# Reshaping an antibody against the putative esterase PA0474

The starting design is an antibody Fv that rests its heavy-chain and light-chain loops mainly on the N-terminal loops and nearby strands of PA0474, a putative esterase from Pseudomonas aeruginosa. Every structure and binding outcome here is computed, and none comes from experiment.

Target sequence: MMNVPEGFQPLFRSSPLLDLLGPFFCRQDAQRQLVVALRIDEKHCNHGGTAHGGLLSTLADVGLGYAMAFSREPPQPMVTVGLRLDFCGVARVGDWLEVHTRVDKLGQRMAFASARLHSGERLVASASGVFHLP

Starting design: VH: QVQLVQSGAEVKKPGSSVKVSCKASGYTFTKSEISWVRQAPGQGLEYLGIIWPEYNVPNYNEKFKGRVTITADKSTSTAYMELSSLRSEDTAVYYCARMLPYERYDENTEGVWGQGTMVTVSS VL: DVVMTQSPLSLPVTLGQPASISCRSSQSLPGILGGGFLYWFQQRPGQSPRRLIYEISKRSSGVPDRFSGSGSGTDFTLKISRVEAEDVGVYYCMQSEFLPFTFGQGTKLEIK

Computed backbone of the complex, before any changes:
């Protein structure tokens, strides 16, 4: 039985990659920003038993992508142009990772956002992204 | 055939609690949510909360937080909703429902509502 | 909470004529999370509700094609192309994009 924190629901939208890596969960924070989350499992880890940097990058991209899609009225999917991560800590099997996002700037054709990946109060990664409005 | 069958009508006094059961059949219980909705006589529909049985994690309408408890028993394919500290305004028909589609398992999951359970709160 | 506002609340219609019910949300319903996000339910007299439409315009199994849904953003519409006697009842919209899920007030459809 997976322990899912109160307030989270399954992320209903899927793709082959998200199905492979999932299940993902989501909720809204107090500012109505989307929080995307994942319980780290063995399939997410490298041989050293910590979450793979590529997995963390995927989680960040998913969280930022949703945050950017919601930042406009009407909501619009945006295309990732750049994604940069700093890996500040480790995540291990059983850790509950949450992606918390902030919109840094919305331009006419470009958007800039940042994310922090946390397990509890522990910072696992800091991310920034550049997105293009098609 | 997908079915949700609820427990029978109840008459309760103010301040007491009621627990309504919702037994699912005809599908894999853990592959869909169960929502709880009520309808006061002559009134519209009001959402109480939801549970995803696979994860056994409920979410509640904040209006009822502290008074409502939603649980699921995978071994019996049964969901439960308990409402405590009952008041006369809680008099309503209480429904369980599978009303959300989920794309992971079936492209067009059939929505199903239970038959409803009348709960009357009177002194 | 997202407020769902239906109009009209009472809808008398002549048999065979079209009917249209409006549902407006207090904020945009983007649909990014999935899960159906904008629904229409029908409750015939004395019965449990049943799901007619999910994801704005997708008909549930067994729902006649005279029912159609449309809309985007904050404005959504349920249309019945030709009202039949069996369509009498109350129609509710619901959103599932934001917790808690919320229903419109209902629109009572009657045959005049």
């Amino acid at each position: 039985m997976m322990n899912v924190p109160e307030g989270f629901q399954p992320l209903f939208r899927s793709s082959p990659l998200l199905d492979l890596l999932g299940p993902f969960f989501c909720r809204q924070d107090a500012q109505r920003q989307l929080v995307v989350a994942l319980r780290i499992d063995e399939k997410h880890c490298n041989h050293g038993g910590t979450a793979h940097g590529g997995l963390l990058s995927t989680l960040a991209d998913v969280g930022l992508g949703y945050a950017m899609a919601f930042s406009r009225e009407p909501p619009q999917p945006m295309v990732t142009v750049g994604l940069r991560l700093d890996f500040c800590g480790v995540a291990r099997v059983g850790d509950w990772l949450e992606v918390h996002t902030r919109v840094d700037k919305l331009g006419q054709r470009m958007a800039f956002a940042s994310a922090r990946l946390h397990s509890g109060e522990r910072l696992v990664a800091s991310a920034s992204g550049v997105f293009h409005l098609p | 055939q997908v079915q949700l069958v609820q427990s029978g009508a109840e008459v309760k006094k103010p301040g007491s609690s009621v627990k309504v059961s919702c037994k699912a059949s005809g599908y894999t219980f853990t592959k869909s949510e169960i929502s709880w909705v009520r309808q006061a006589p002559g009134q519209g529909l009001e959402y109480l909360g939801i549970i995803w049985p696979e994860y056994n994690v409920p979410n509640y309408n904040e209006k009822f937080k502290g008074r409502v408890t939603i649980t699921a028993d995978k071994s019996t394919s049964t969901a439960y909703m308990e409402l405590s500290s009952l008041r006369s305004e809680d008099t309503a028909v209480y429904y369980c429902a599978r009303m959300l589609p989920y794309e992971r398992y079936d492209e067009n999951t059939e929505g199903v509502w239970g038959q409803g359970t009348m709960v009357t709160v009177s002194s | 909470d997202v407020v769902m506002t239906q109009s009209p609340l009472s809808l008398p219609v002549t048999l065979g004529q079209p009917a249209s019910i409006s549902c407006r949300s207090s904020q945009s319903l983007p649909g990014i999370l999935g899960g159906g996000f904008l629904y229409w339910f029908q409750q015939r007299p004395g019965q449990s509700p049943r799901r007619l439409i999910y994801e704005i315009s997708k008909r549930s199994s067994g729902v006649p094609d005279r029912f159609s849904g449309s809309g985007s953003g904050t404005d959504f519409t349920l249309k019945i192309s030709r009202v039949e006697a069996e369509d009498v009842g109350v129609y509710y919209c619901m959103q599932s994009e934001f917790l808690p899920f919320t229903f419109g007030q209902g629109t009572k459809l009657e045959i005049k």

Numbering is sequential along each chain, with no antibody scheme applied. Heavy-chain W52, Y55 and V57 in CDR-H2 cover a patch that includes target V4, Q9, P10 and F25, while heavy-chain Y102 in CDR-H3 meets target F12. In CDR-L1, the backbones of light-chain G31 and I32 hydrogen-bond to target R13, and light-chain L33 lies against target C26 and L34. This antibody is the first working design.

## Trial 1: light-chain P30V and G34M

Do light-chain P30V and G34M strengthen predicted binding?

No, it stays about the same, and neither is kept. Light-chain M34 settles against target F12, R13 and F70, where glycine made little contact, while V30, like the proline, only grazes the target. The pose shifts, and light-chain G31 loses its bond to target R13, so gains and losses may cancel.

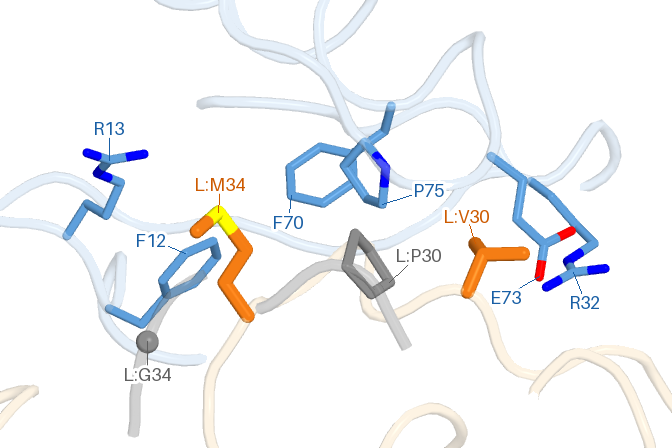
Light-chain G34M and P30V near target F12, R13, R32, F70, E73 and P75, with old side chains gray, new ones orange and target residues blue. Here and below, any dashes link polar atoms that lie close in one sampled model; the text counts only contacts that most of the models share.

## Trial 2: light-chain F98Q

Is the antibody a worse binder than the working design after light-chain F98Q?

No, it is predicted to bind better, and the replacement is kept. This CDR-L3 phenylalanine rests on target Q28, whereas glutamine finds no lasting partner. The benefit may be indirect: light-chain I32 takes over target Q28, and heavy-chain E103 gains contact with target R13 and a hydrogen bond to the target S14 backbone.

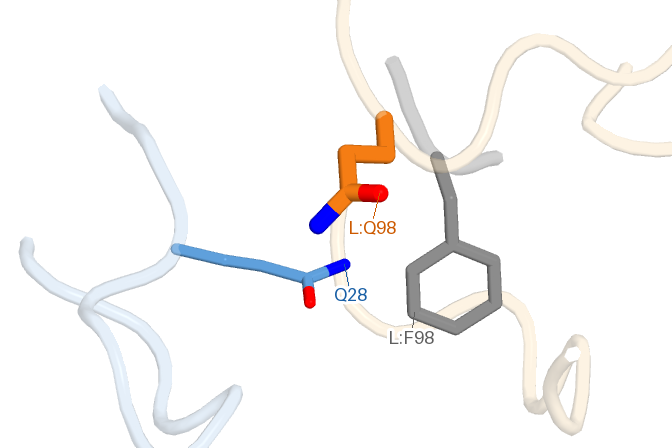
Light-chain F98Q beside target Q28.

## Trial 3: light-chain G31W

A colleague thinks light-chain G31W weakens binding. Does the prediction agree?

Yes, predicted binding is far weaker, and glycine stays. Its backbone hydrogen-bonds to target R13, but with tryptophan the antibody cannot be placed reliably. The loop may need glycine's small size or backbone freedom.

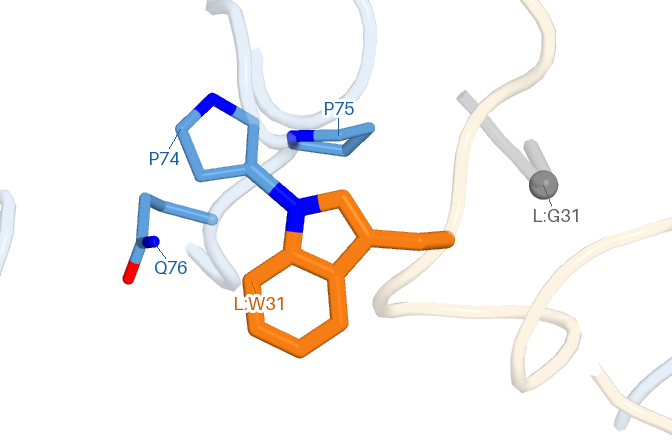
Light-chain G31W near target P74, P75 and Q76, with the earlier binder superimposed.

## Trial 4: light-chain Q27W and G35L

Which way does predicted binding move with light-chain Q27W and G35L?

Downward, so both are dropped. The tryptophan lies against target R32 and the leucine against target F12, which the original residues only brush. However, hydrogen bonds from light-chain S28 to target R32 and from heavy-chain E103 to target S14 disappear. The added bulk may cost more than it contributes.

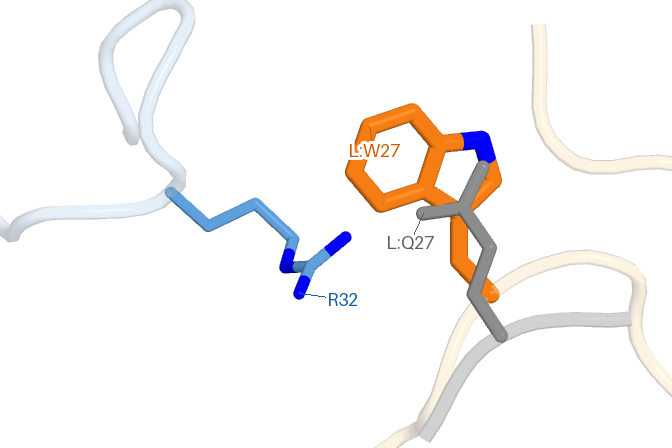
Light-chain Q27W beside target R32.

## Trial 5: heavy-chain Y102G and E103Y

Do heavy-chain Y102G and E103Y tighten modelled binding?

No, it holds roughly level, and the working design stands. Glycine gives up most of the contact with target F12, but the new tyrosine covers target P10 and F12 and, like the glutamate, hydrogen-bonds to target S14. One aromatic ring plausibly stands in for the other.

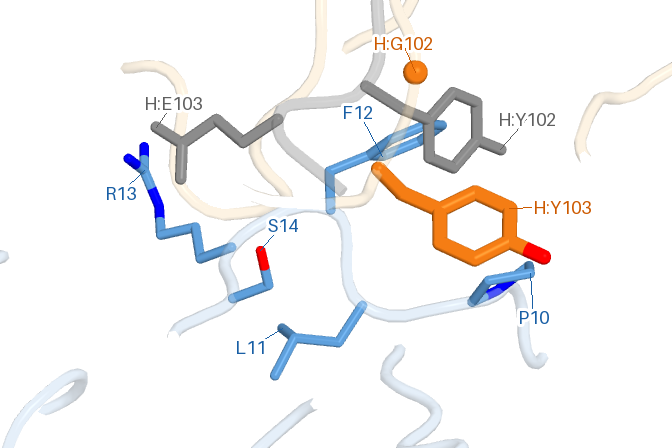
Heavy-chain E103Y and Y102G along target P10 through S14.

## Trial 6: light-chain P30R and Q98F

Do light-chain P30R and Q98F make a poorer binder than the working design?

No, predicted binding improves, and both are carried forward, reversing the earlier F98Q. Where proline only skims the surface, arginine hydrogen-bonds to the target F70 backbone and lies along target R32, despite their like charges. The restored phenylalanine, unlike the glutamine, also meets target R32. Light-chain E97 gains a salt bridge to that arginine, perhaps easing the repulsion. Neither replacement can be credited alone.

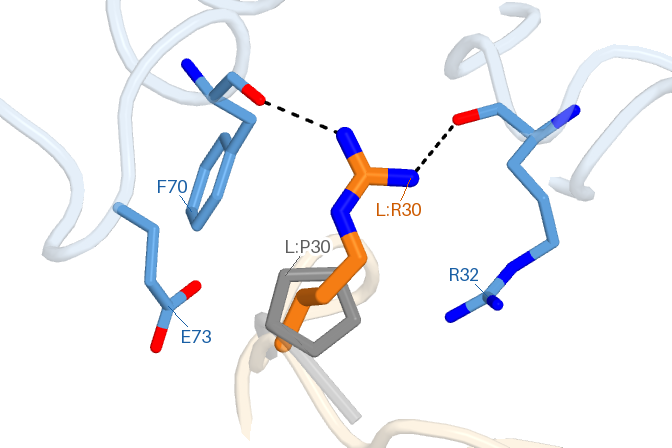
Light-chain P30R among target R32, F70 and E73.

## Trial 7: heavy-chain T30S

Is a colleague justified in expecting poorer binding from heavy-chain T30S?

No, predicted binding is comparable, and threonine stays. Neither side chain at this CDR-H1 position holds a contact with the target, which may explain the tolerance, although some contacts shift elsewhere.

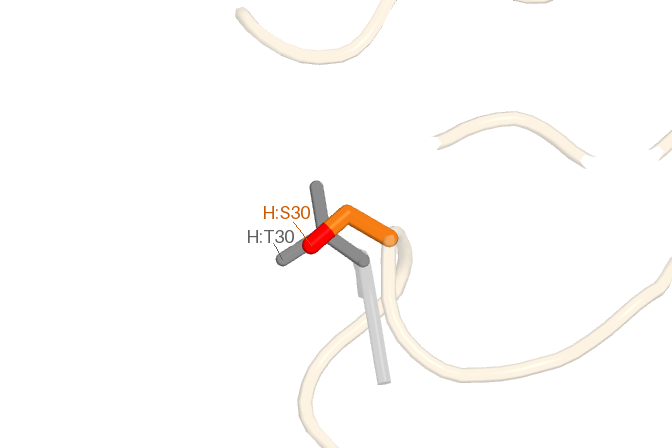
Heavy-chain T30S, with no target residue near enough to draw.

## Trial 8: light-chain S28W and G31Y

In which direction do light-chain S28W and G31Y move computed binding?

Down, and neither is kept. Light-chain position 28 retains its backbone bond to target R32. The tyrosine hydrogen-bonds to target R13, as the glycine backbone does, and leans on target R13 and P75. Yet light-chain R30 loses its bond to target F70. A ring in place of glycine may again disturb CDR-L1, though the tryptophan could share the blame.

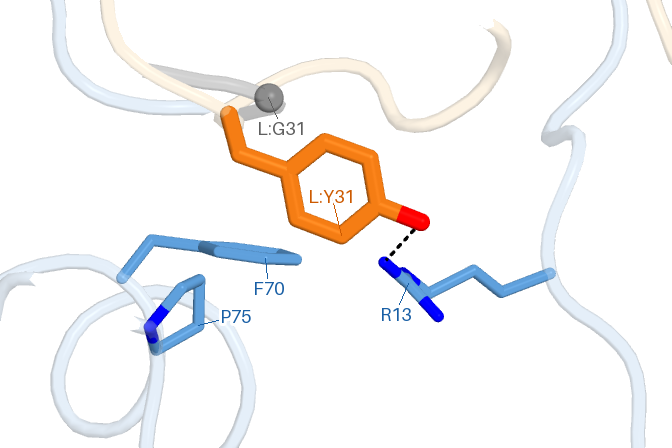
Light-chain G31Y near target R13, F70 and P75.

## Trial 9: heavy-chain P53I and light-chain L99Q

Do heavy-chain P53I and light-chain L99Q strengthen binding?

Yes, predicted binding is stronger, and both join the working design. Direct contacts do not explain it: neither new residue, in CDR-H2 and CDR-L3 respectively, steadily touches the target, and of the old pair only the leucine grazes target G7. Elsewhere, heavy-chain E103 gains a salt bridge with target R13, and heavy-chain R104 bonds backbone to backbone with target F12, suggesting that CDR-H3 sits more favorably.

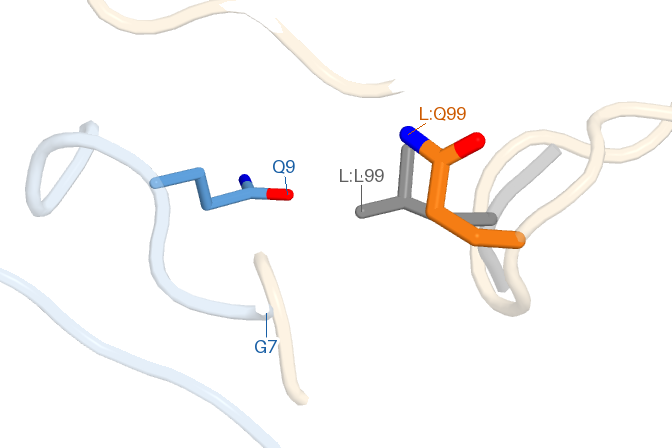
Light-chain L99Q near target G7 and Q9.

## Trial 10: light-chain R30I

Does light-chain R30I leave the antibody binding worse than the working design?

No, it is predicted to bind about equally, and arginine stays. The arginine hydrogen-bonds to the backbones of target R32 and F70 and forms a salt bridge with target E73, while isoleucine hardly reaches them. Relief from charge repulsion with target R32 may offset those losses.

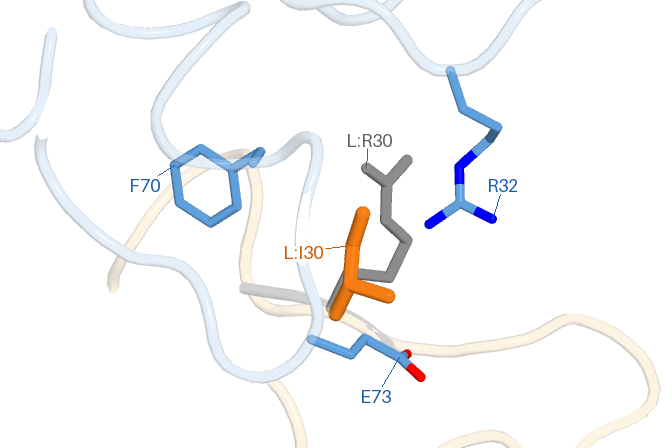
Light-chain R30I among target R32, F70 and E73.

## Trial 11: heavy-chain Y55F and light-chain G35M

Is it true, as a colleague suspects, that heavy-chain Y55F with light-chain G35M binds more poorly?

No, modelled binding is similar, and neither is adopted. Phenylalanine keeps the tyrosine's contacts with target P23 and F25 and adds target P10, suggesting that the ring matters more than the hydroxyl on this nonpolar patch. Methionine covers target F12 more fully than glycine, but heavy-chain R104 loses its backbone bond there.

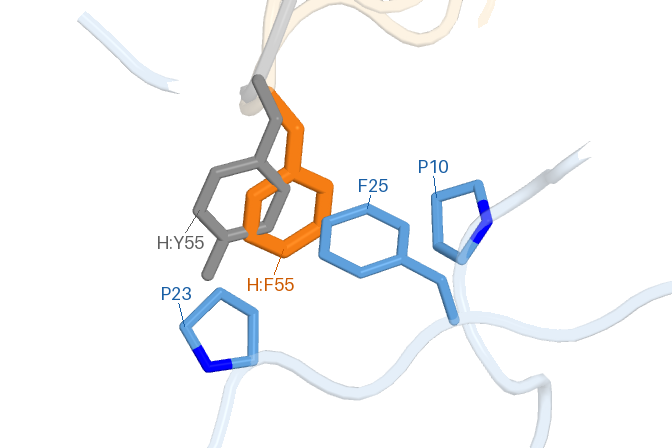
Heavy-chain Y55F beside target P10, P23 and F25.

## Trial 12: heavy-chain Y102P and E103K

Where does predicted binding go with heavy-chain Y102P and E103K?

Slightly downward, so the working design stands. Proline loses most of the tyrosine's contact with target F12. Lysine reaches target F12 and the L11 backbone but cannot replace glutamate's salt bridge to target R13. Heavy-chain R104 also loses its bonds to target F12 and D19, so compensation seems incomplete.

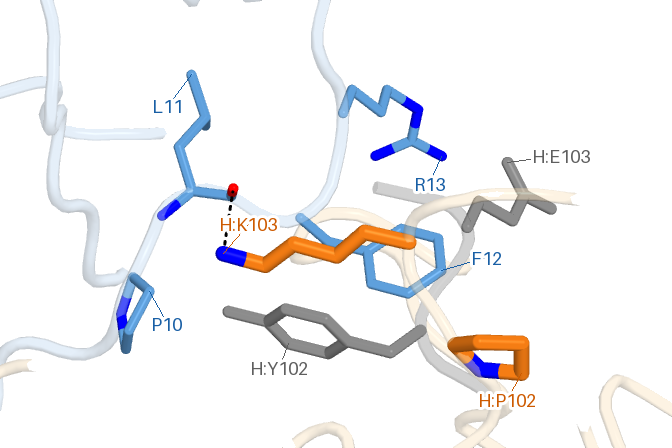
Heavy-chain E103K and Y102P along target P10 through R13.

## Trial 13: heavy-chain V57W

Does heavy-chain V57W improve computed binding?

No, it weakens, and valine stays. Valine touches target V4, while tryptophan also spreads over target F8, Q9, P10 and F25. Meanwhile heavy-chain W52 loses target Q9, and heavy-chain Y55 loses target F25. The large ring appears to compete with its neighbors for the same surface.

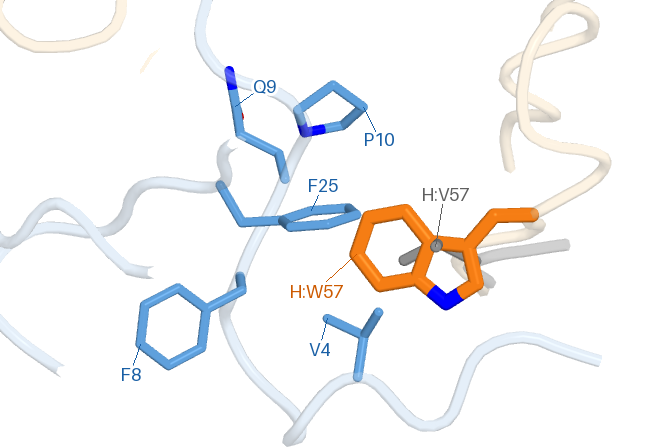
Heavy-chain V57W near target V4, F8, Q9, P10 and F25.

## Trial 14: heavy-chain W52S and light-chain R30K

Is binding worse than in the working design after heavy-chain W52S and light-chain R30K?

Yes, it is predicted to be far worse, and both are discarded. No reliable pose emerges, so the new contacts are unknown. Serine is too small to reproduce the tryptophan's cover of target Q9 and P10. Since light-chain position 30 tolerates isoleucine, the missing ring is the likelier cause, though it is not tested alone.

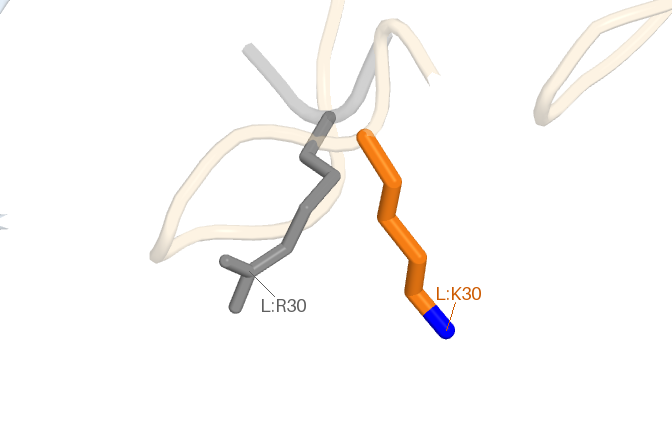
Light-chain R30K with the earlier binder superimposed and no target residue near enough to draw.

## Trial 15: light-chain L33I

A colleague expects light-chain L33I to reduce binding. Is that borne out?

Yes, predicted binding slips slightly, and leucine stays. Isoleucine keeps target Q9 and R27 but trades target Q28 for C26, and light-chain R30 loses its hydrogen bond to target R32. Branching closer to the backbone may nudge the loop.

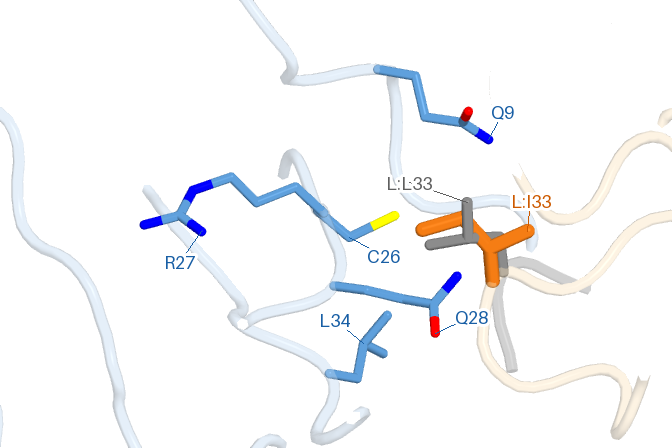
Light-chain L33I among target Q9, C26, R27, Q28 and L34.

## Trial 16: heavy-chain E33H and E103Y

Which way do heavy-chain E33H and E103Y shift modelled binding?

Downward, and neither is kept. Heavy-chain position 33, in CDR-H1, has no lasting target contact before or after. The tyrosine forfeits glutamate's salt bridge with target R13 and only brushes target F12 and R13, unlike its closer fit alongside heavy-chain G102 in trial 5. That loss may contribute, along with hydrogen bonds lost by heavy-chain R104 and light-chain R30.

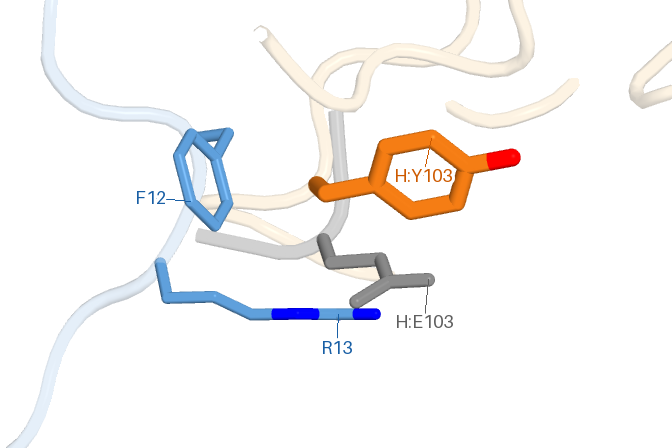
Heavy-chain E103Y beside target F12 and R13.

## Trial 17: heavy-chain W52N and light-chain L33H

Do heavy-chain W52N and light-chain L33H strengthen binding?

No, predicted binding is far weaker, and both are rejected. The antibody adopts a different pose. Instead of covering target Q9, P10, R27 and Q28, these positions land elsewhere, with asparagine grazing target M110 and H132 and histidine contacting target L106. The polar pair probably cannot sustain the original packing.

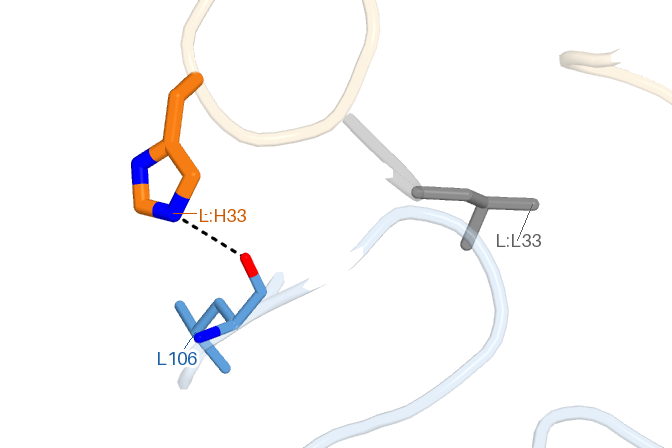
Light-chain L33H near target L106, with the earlier binder superimposed.

## The resulting design

The overall best is the design from trial 9, predicted to bind far better than the start, with a confidently modelled interface. It carries heavy-chain P53I and light-chain P30R and L99Q.

Final design: VH: QVQLVQSGAEVKKPGSSVKVSCKASGYTFTKSEISWVRQAPGQGLEYLGIIWIEYNVPNYNEKFKGRVTITADKSTSTAYMELSSLRSEDTAVYYCARMLPYERYDENTEGVWGQGTMVTVSS VL: DVVMTQSPLSLPVTLGQPASISCRSSQSLRGILGGGFLYWFQQRPGQSPRRLIYEISKRSSGVPDRFSGSGSGTDFTLKISRVEAEDVGVYYCMQSEFQPFTFGQGTKLEIK

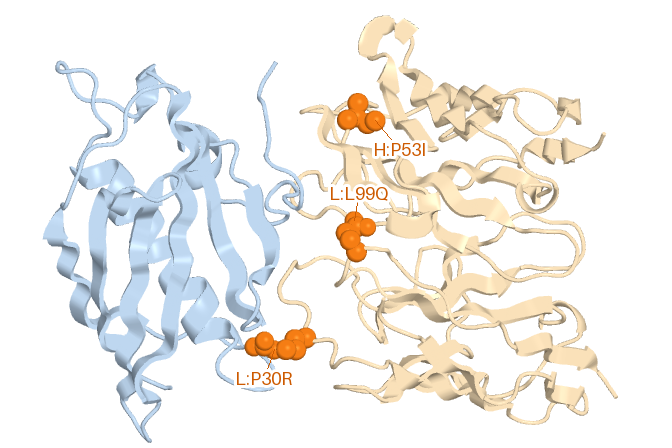
The whole final complex, with the target pale blue, the binder pale orange and side chains that differ from the start as orange spheres.

## What this target wants from a binder

In CDR-H2, the predictions favor a large aromatic at heavy-chain 52 over target Q9 and P10, an aromatic ring at heavy-chain 55 against target P23 and F25, and a compact valine at heavy-chain 57 beside target V4. In CDR-H3, they favor a ring on target F12 and complementary charges: heavy-chain E103 with target R13, and heavy-chain R104 with target D19.

On the light chain, they favor glycine at 31 followed by aliphatic I32 and L33 around target Q28. Light-chain R30, E97 and F98 surround target R32, although isoleucine serves about as well at 30 and the preference at 98 may depend on its neighbors. Heavy-chain I53 and light-chain Q99 are favored as a pair despite lacking steady target contacts.

The predictions discourage bulky rings at light-chain 31 or heavy-chain 57, and combinations that put a small polar residue at heavy-chain 52. Extra contact from a larger side chain brings no predicted benefit here when it merely displaces interactions the other residues already make.